# Substitutions in an antibody against Fionnbharthvirus pyrophosphatase

The target, a pyrophosphatase from Fionnbharthvirus: MTEETTYRAARLDAETIDDLAALPSSSIAYDDPQADNNTRAAFAAEALVAYVRRVGDPGELETAVTDLLGDLRHLCDALGLDFEDAAEMSFCHYDAEIRGEL

The starting antibody Fv: VH: EVQLVESGGGLVQPGGSLRLSCAASGFLFYPYSMNWVRQAPGKGLEWVGEIKRRRKGGTTHYAESVKGRFTISRDDSKNSLYLQMNSLKTEDTAVYYCARIMVARIGARRYVYYLYPWGQGTTVTVSS VL: DIVMTQTPLSLSVTPGQPASISCKSSQSLVDSDGNTALNWVLQKPGQSPQRLIYEVSNRFSGVPDRFSGSGSGTDFTLKISRVEAEDVGVYYCMQVLELITFGQGTKLEIK

Co-folded model of the target and the binder:
Amino acid sequence: MTEETTYRAARLDAETIDDLAALPSSSIAYDDPQADNNTRAAFAAEALVAYVRRVGDPGELETAVTDLLGDLRHLCDALGLDFEDAAEMSFCHYDAEIRGEL
Amino acid sequence: EVQLVESGGGLVQPGGSLRLSCAASGFLFYPYSMNWVRQAPGKGLEWVGEIKRRRKGGTTHYAESVKGRFTISRDDSKNSLYLQMNSLKTEDTAVYYCARIMVARIGARRYVYYLYPWGQGTTVTVSS
Amino acid sequence: DIVMTQTPLSLSVTPGQPASISCKSSQSLVDSDGNTALNWVLQKPGQSPQRLIYEVSNRFSGVPDRFSGSGSGTDFTLKISRVEAEDVGVYYCMQVLELITFGQGTKLEIK
């Protein structure tokens, strides 16, 4: 059995929203899956920071992520979108990206 | 390791029926649309049909050459794809492959689709 | 259905020489987002098809840079700058815009 390489985003030593807000800016180059996935995580961090600063910081990053996901369900309802379908497709993209497919 | 394995091929007389299976491993099956592709001896690849992922209703589409005779189904709890072939004809003789449709992001509004993985194939021979 | 037509259907090439394969679709493969849904696959002798090129010109990981794709709309070309023995097999263009269809295939052999 051959172990397949995955390119999971590098672990961040971040505990607070301010830690996430301090992450460096970068761009996806589409030629380095590891660096690209680090950058994708930073894009999501940027969105989480903006959300938390608007609605209030719950004090834990896990709770902030959970709260944003909950509000995305409400937004999907308002737009007539299927949140569970979006979540399913997001997994497909993520799976391809961590395997370095392409 | 992502893998698809077909089974159920064999020798069958014209007018007969056969059911092919495709077992998936190494990836989460239910979010993916699946396809059957066949290859007659010495010939090129021919798309047979597709079944959409569960949240798109599991809708099926077929090549005109098999419509009404072949039925694609899936059992997400068993990570399996099936092809029921009825009213088989000699021209259905082929190696049958299953393949997963992938979608990948390659930029803003840039999405690509491709078949990966492909199974190793299972051979169906329809002869009198 | 979108018809995919490949030429030539067979190629015999001296090692180290270039090869060129043409693929023509019966209608434009450009989708509503401007993406061109044209891929190339290779089937080596005795093997299942394997991915080669996506969206006209992009090599999948592990595909040597001697392979290049080009074209637009309905006219596409796959080129191998210097054919090697491992390149033997049948090359198919395929469209993924709607109800997947394949070209007839181009058999590449070494002479």

The site centres on an acidic helical stretch from E84 to R99, where M89, F91, C92, H93 and A96 offer packing surface. Loop residues Y30, D82 and G100 to L102 extend it. The prefixes H: and L: mark the antibody's heavy and light chains, target residues have no prefix, and each chain is numbered sequentially. All structures and binding effects here are computed; none is measured.

## Candidate 1

H:R53 forms salt bridges with D85 and E88, H:R55 with D82 and H:R105 with E97, while H:Y114 rests against L102. Can H:R53->W, H:R55->Q, H:R105->H and H:Y114->L together be regarded as beneficial?

Prediction: No, they are detrimental.

No reliable pose emerges. Removing arginines from an acidic surface is a plausible cause, though no single substitution can be blamed.

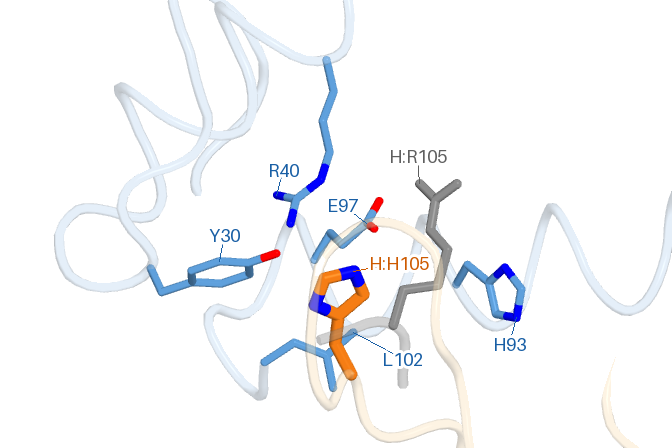
H:R105->H near Y30, R40, H93 and E97, with the old side chain gray, the new one orange and target residues blue. These views use one predicted model apiece and draw its polar contacts as dashes; only those that persist from model to model count as bonds in the text.

## Candidate 2

The backbone of L:S61, in CDR-L2, hydrogen-bonds to that of L102. How does binding shift, if at all, with L:S61->R?

Prediction: It shifts upward, and the substitution is kept.

The arginine hydrogen-bonds to the backbone of G100. Its reach and positive charge probably suit the target's acidic tail.

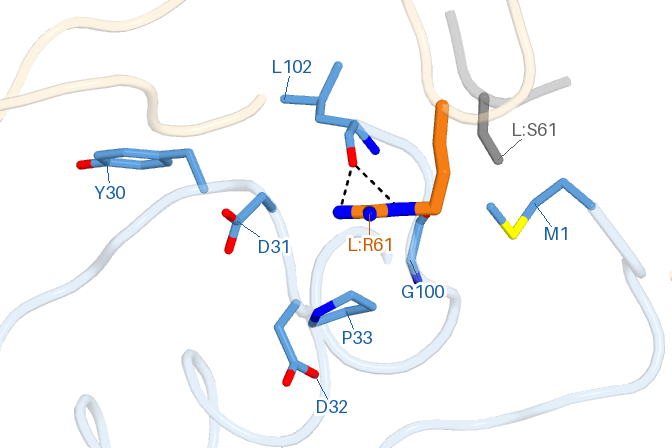
L:S61->R with D31, D32, P33, G100 and L102.

## Candidate 3

In CDR-H3, H:Y114 hydrogen-bonds to E101 and lies against L102. Does H:Y114->H make a better binder, a worse one or an equivalent?

Prediction: A better binder, and now the best design so far.

The histidine makes no lasting contact, and H:M102 leaves A96. However, L:R51 gains a hydrogen bond to the backbone of E101, and L:R61 to that of L102. The smaller ring may let the tail settle against the light chain.

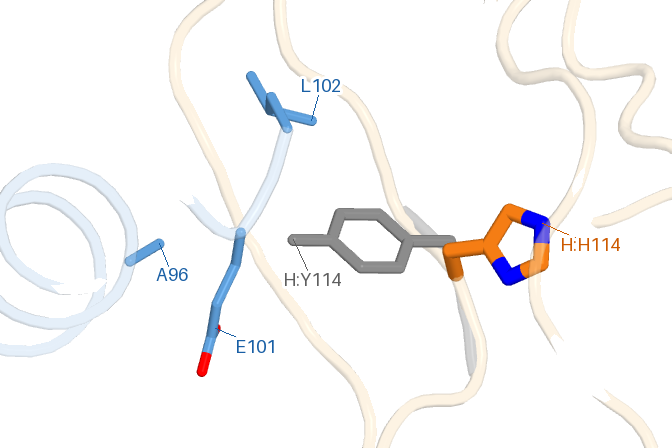
H:Y114->H with A96, E101 and L102.

## Candidate 4

H:Y32 touches C92 and hydrogen-bonds to D95, H:R53 pairs with D85 and E88, H:K56 pairs with D85, and H:M102 leans on E101. Should the combination of H:Y32->L, H:R53->K, H:K56->R and H:M102->N be avoided?

Prediction: Yes, binding drops sharply.

The variant cannot be placed with confidence, so the cause is unclear. Net charge is unchanged, which suggests that charge alone is not enough.

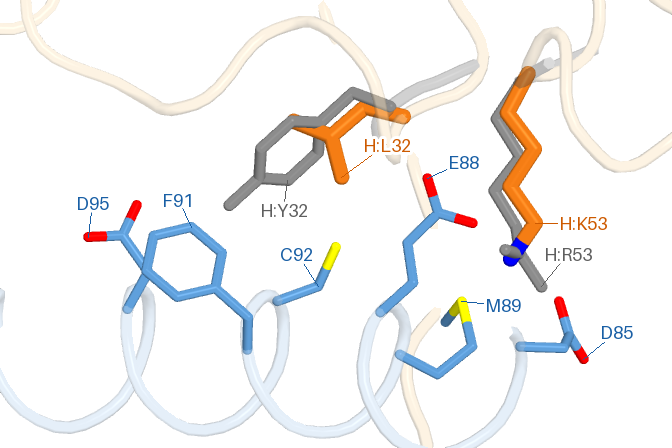
H:R53->K and H:Y32->L laid onto the earlier design's pose, with D85, E88, C92 and D95.

## Candidate 5

H:M102, in CDR-H3, sits against E101. Can H:M102->R on its own be regarded as beneficial?

Prediction: No, it is strongly detrimental in this design.

An arginine beside a glutamate looks attractive, and there is no dependable pose to explain the loss. Its fit may depend on the surrounding side chains.

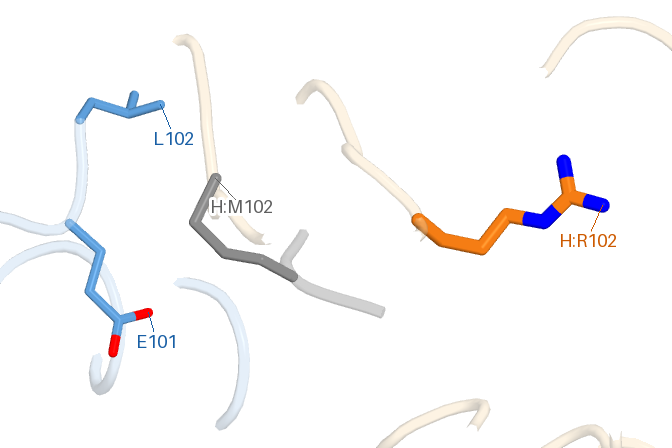
H:M102->R laid onto the earlier design's pose, with E101 and L102.

## Candidate 6

The H:G26 backbone hydrogen-bonds to R99, H:F27 grazes D95 and R99, H:Y32 engages C92 and D95, and H:Y116 covers E101. How does binding shift with H:G26->Q, H:F27->Q, H:Y32->F and H:Y116->H?

Prediction: It shifts downward.

H:F32 keeps C92 but lacks the hydroxyl for D95. H:Q26 and H:V2 lose R99, while H:Q27 and H:H116 only brush the target. The missing hydrogen bonds may account for the decline.

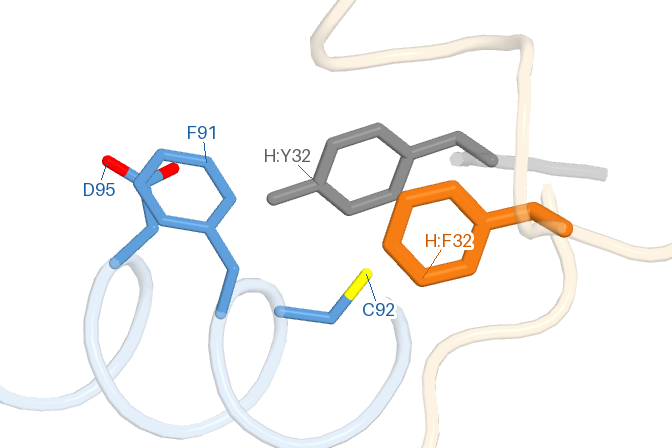
H:Y32->F with F91, C92 and D95.

## Candidate 7

H:R105 lies against H93 and pairs with E97, but sits near the like charge of R40. Is the binder better, worse or equivalent with H:R105->G?

Prediction: Worse.

Glycine only skims M89. H:I106 moves onto H93, but H:G107 loses its backbone hydrogen bond to Y30. The arginine's contacts apparently outweigh any repulsion, and glycine may also loosen CDR-H3.

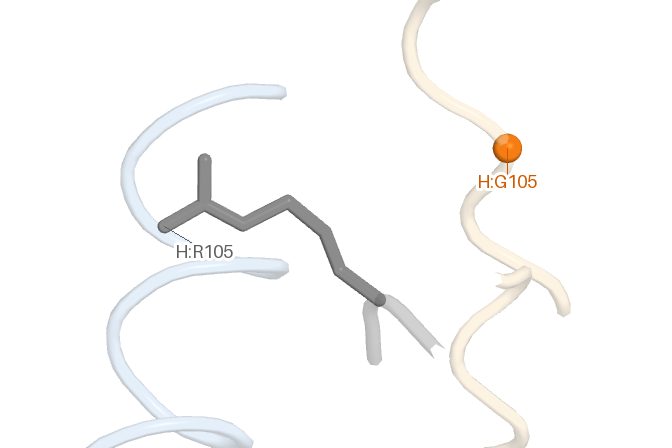
H:R105->G, with the old binder laid onto the new pose and no target residue near enough to draw.

## Candidate 8

H:L28 meets F91, H:Y30 meets E88, H:Y116 meets E101, and L:R61 engages P33, G100 and L102. Should the set H:L28->G, H:Y30->K, H:Y116->H and L:R61->I be avoided?

Prediction: Yes, binding falls steeply.

No trustworthy pose is found. Glycine offers F91 no side chain, and isoleucine's side chain cannot hydrogen-bond to the tail, so either might contribute.

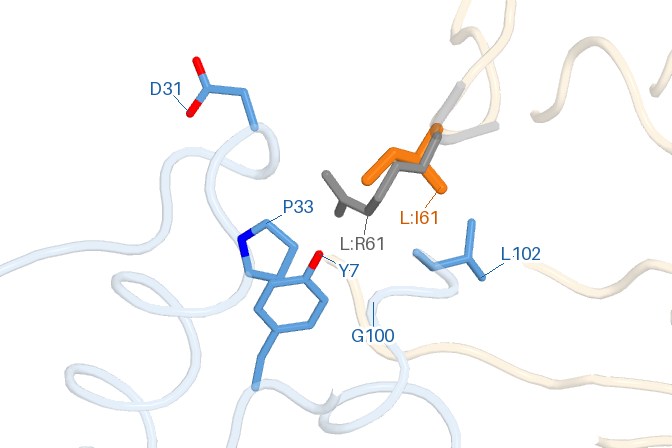
L:R61->I with Y7, P33, G100 and L102.

## Candidate 9

H:L28 contacts F91 and H:M102 contacts E101, while H:I101 and H:H114 have no stable target partner. Can H:L28->E, H:I101->L, H:M102->R and H:H114->Y be regarded as beneficial?

Prediction: Yes, and all four carry forward.

H:R102 forms salt bridges with D95 and E101 and lies over A96, despite nearby R99. The restored H:Y114 regains E101 and L102, H:E28 keeps F91, and H:L101 stays out of contact. L:R51 now pairs with E101, while H:Y32 loses its bond to D95.

The same arginine fares badly alone in candidate 5, so context matters. The tyrosine may position E101 for it, but no variant isolates that effect.

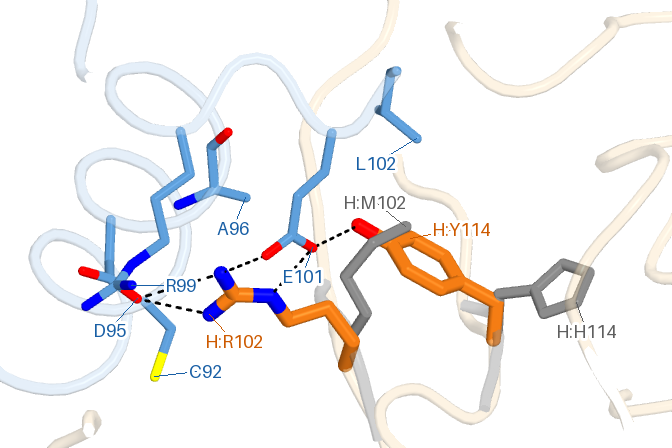
H:M102->R and H:H114->Y with D95, A96, R99, E101 and L102.

## Candidate 10

H:Y30 touches E88, H:P31 nestles among E88, F91 and C92, H:R53 bridges D85 and E88, and framework residue L:Y54 flanks L102. How does binding shift with H:Y30->N, H:P31->K, H:R53->Y and L:Y54->D?

Prediction: It shifts far downward.

H:N30 disengages, H:K31 keeps only F91, and H:Y53 and L:D54 make just glancing contact. H:R55 gains a salt bridge to D85, which seemingly cannot offset the lost packing and charge pairing.

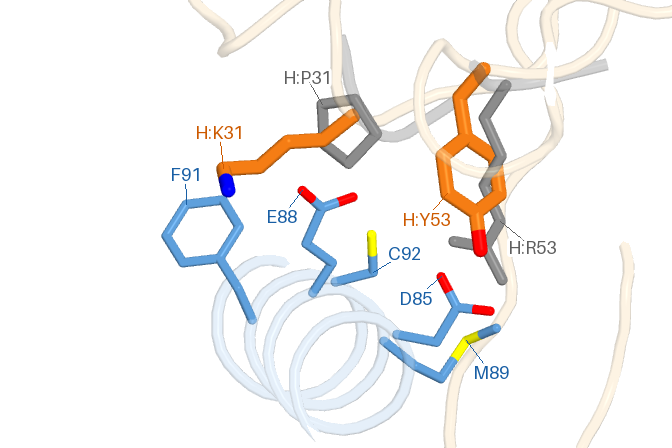
H:P31->K and H:R53->Y with D85, E88, M89, F91 and C92.

## Candidate 11

H:R102 spans D95 and E101, and L:R61 engages P33, G100 and L102. H:S33 and L:E98 make no regular contact. Do H:S33->D, H:R102->K, L:R61->S and L:E98->D give a better, worse or equivalent binder?

Prediction: A much worse binder.

Lysine keeps A96 and E101 but loses D95, which bonds to H:Y32 again. Serine retains only a backbone bond to L102, and neither aspartate engages. Shorter reach and a more negative binder may both hurt.

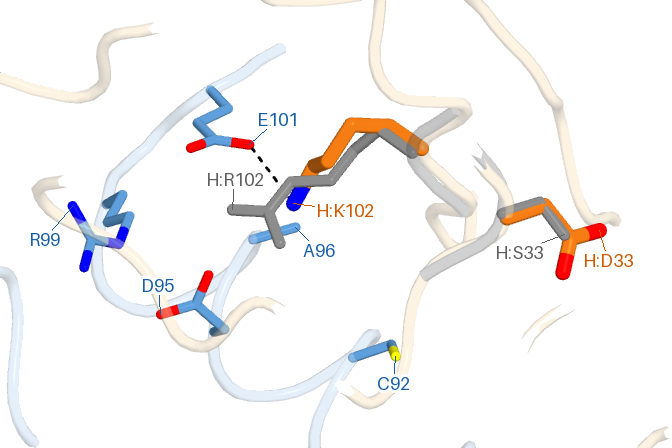
H:R102->K and H:S33->D with C92, D95, A96 and E101.

## Candidate 12

H:R54 has no consistent target partner, H:R102 pairs with D95 and E101, and H:Y114 and L:R61 hold the tail. Should the set H:R54->K, H:R102->Q, H:Y114->F and L:R61->S be avoided?

Prediction: Yes, binding drops.

Glutamine offers E101 a hydrogen bond in place of a salt bridge, phenylalanine packs without bonding, and serine keeps only L102. H:K54 stays unengaged, and L:R51 loses its salt bridge. H:R100 picks up D95, but weaker charge pairing at the tail probably dominates.

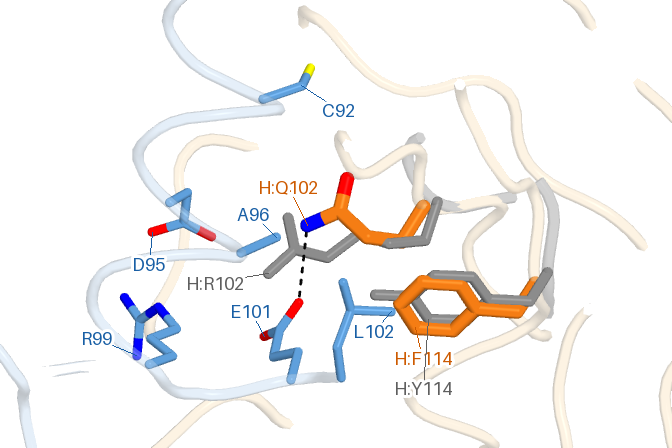
H:R102->Q and H:Y114->F with D95, A96, E101 and L102.

## Candidate 13

H:A108, in CDR-H3, makes no sustained contact. Can H:A108->S be regarded as beneficial?

Prediction: No, it is essentially inconsequential and is not kept.

Serine only grazes Y30, presumably too lightly to matter.

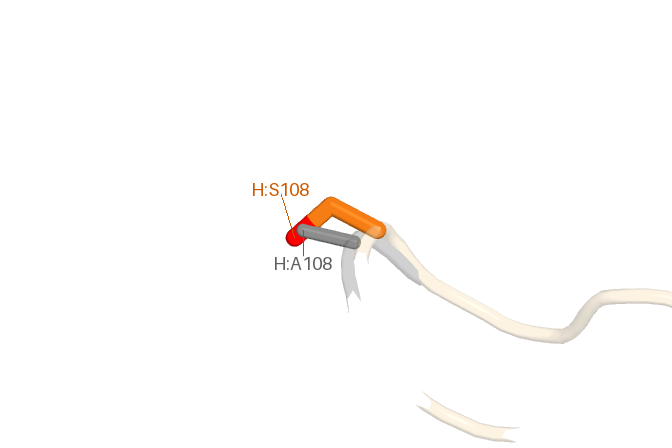
H:A108->S, with no target residue near enough to draw.

## Candidate 14

H:P31 sits against E88, F91 and C92, H:I106 brushes Y30 and L102, H:Y111 rests on H93, and H:Y116 on E101. How does binding shift with H:P31->L, H:I106->K, H:Y111->E and H:Y116->H?

Prediction: It shifts upward, making this the best design so far.

H:L31 keeps proline's partners, H:K106 settles against Y30, and H:E111 hydrogen-bonds to H93. H:H116 scarcely reaches E101, H:G26 releases R99, and H:Y30 leaves E88. The new CDR-H3 contacts, or a snugger leucine, may outweigh those losses, but the credit belongs to the set.

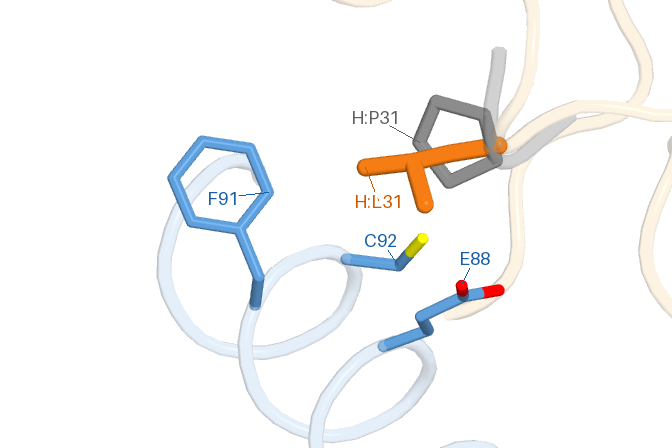
H:P31->L with E88, F91 and C92.

## Candidate 15

H:H116 is in faint contact with E101. Is the binder better, worse or equivalent with H:H116->Q?

Prediction: About equivalent, so histidine stays.

Glutamine touches E101 just as lightly, with some repacking of H:R102 and L:R51. Neither side chain appears to contribute much here.

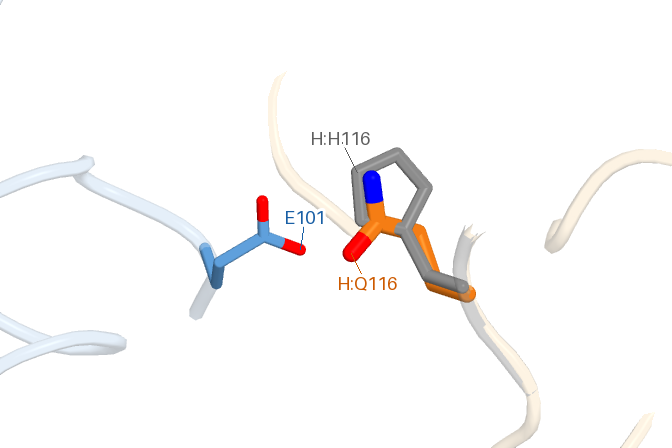
H:H116->Q with E101.

## Candidate 16

In CDR-H2, H:R55 pairs with D82 and runs along E84, D85 and E88. Should H:R55->S be avoided?

Prediction: Yes, binding drops.

Serine hydrogen-bonds to D85 and E88, but the D82 salt bridge disappears, as does the one between H:R53 and E88. Neutral hydrogen bonds seem a poor replacement for positive charge in this acidic patch.

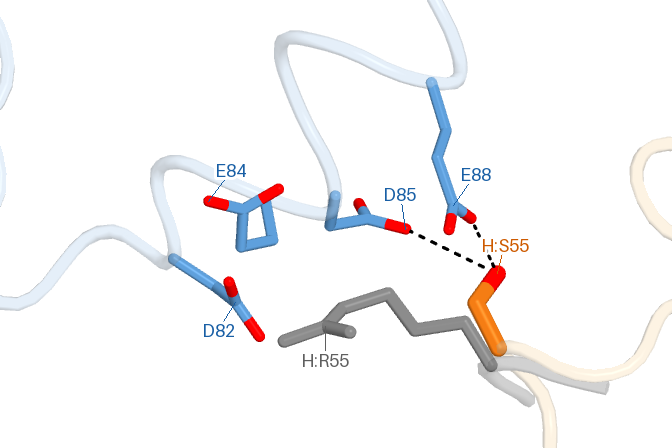
H:R55->S with D82, E84, D85 and E88.

## The final design and what the target wants

The overall best is candidate 14: VH: EVQLVESGGGLVQPGGSLRLSCAASGFEFYLYSMNWVRQAPGKGLEWVGEIKRRRKGGTTHYAESVKGRFTISRDDSKNSLYLQMNSLKTEDTAVYYCARLRVARKGARREVYYLHPWGQGTTVTVSS VL: DIVMTQTPLSLSVTPGQPASISCKSSQSLVDSDGNTALNWVLQKPGQSPQRLIYEVSNRFRGVPDRFSGSGSGTDFTLKISRVEAEDVGVYYCMQVLELITFGQGTKLEIK

It carries H:L28->E, H:P31->L, H:I101->L, H:M102->R, H:I106->K, H:Y111->E, H:Y116->H and L:S61->R. It is predicted to bind far better than the start, with moderate confidence in the modelled interface.

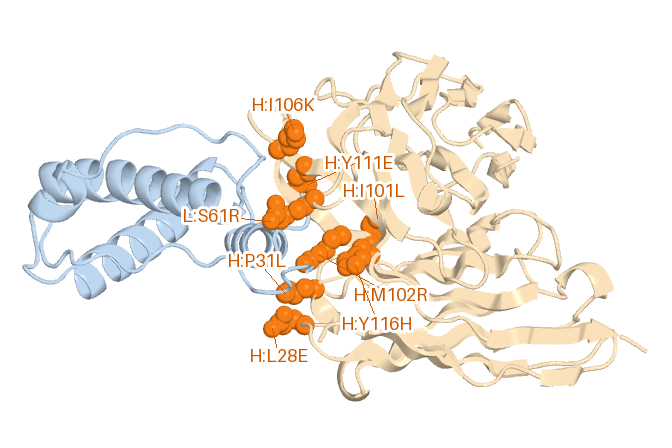
The final complex, with the target pale blue, the binder pale orange and side chains that differ from the start as orange spheres.

The predictions favor long, positive side chains facing the target's acids: H:R53 and H:R55 at D82, D85 and E88, and H:R105 at E97. They favor H:R102 between D95 and E101 only in company, here with H:E28, H:L101 and H:Y114.

Along the helix, the preferred design uses nonpolar packing from H:L31, H:Y32 and H:V103, and offers H93 a hydrogen-bond partner in H:E111. At the tail, it surrounds L102 with the rings of H:Y114, L:Y54 and L:F60, while L:R61 reaches Y7, P33 and the tail backbone.

The predictions discourage trimming H:R55 or H:R105 to small neutral residues, and they disfavor every tested combination that replaces H:R53 or L:R61. They also caution against judging a substitution apart from its neighbours.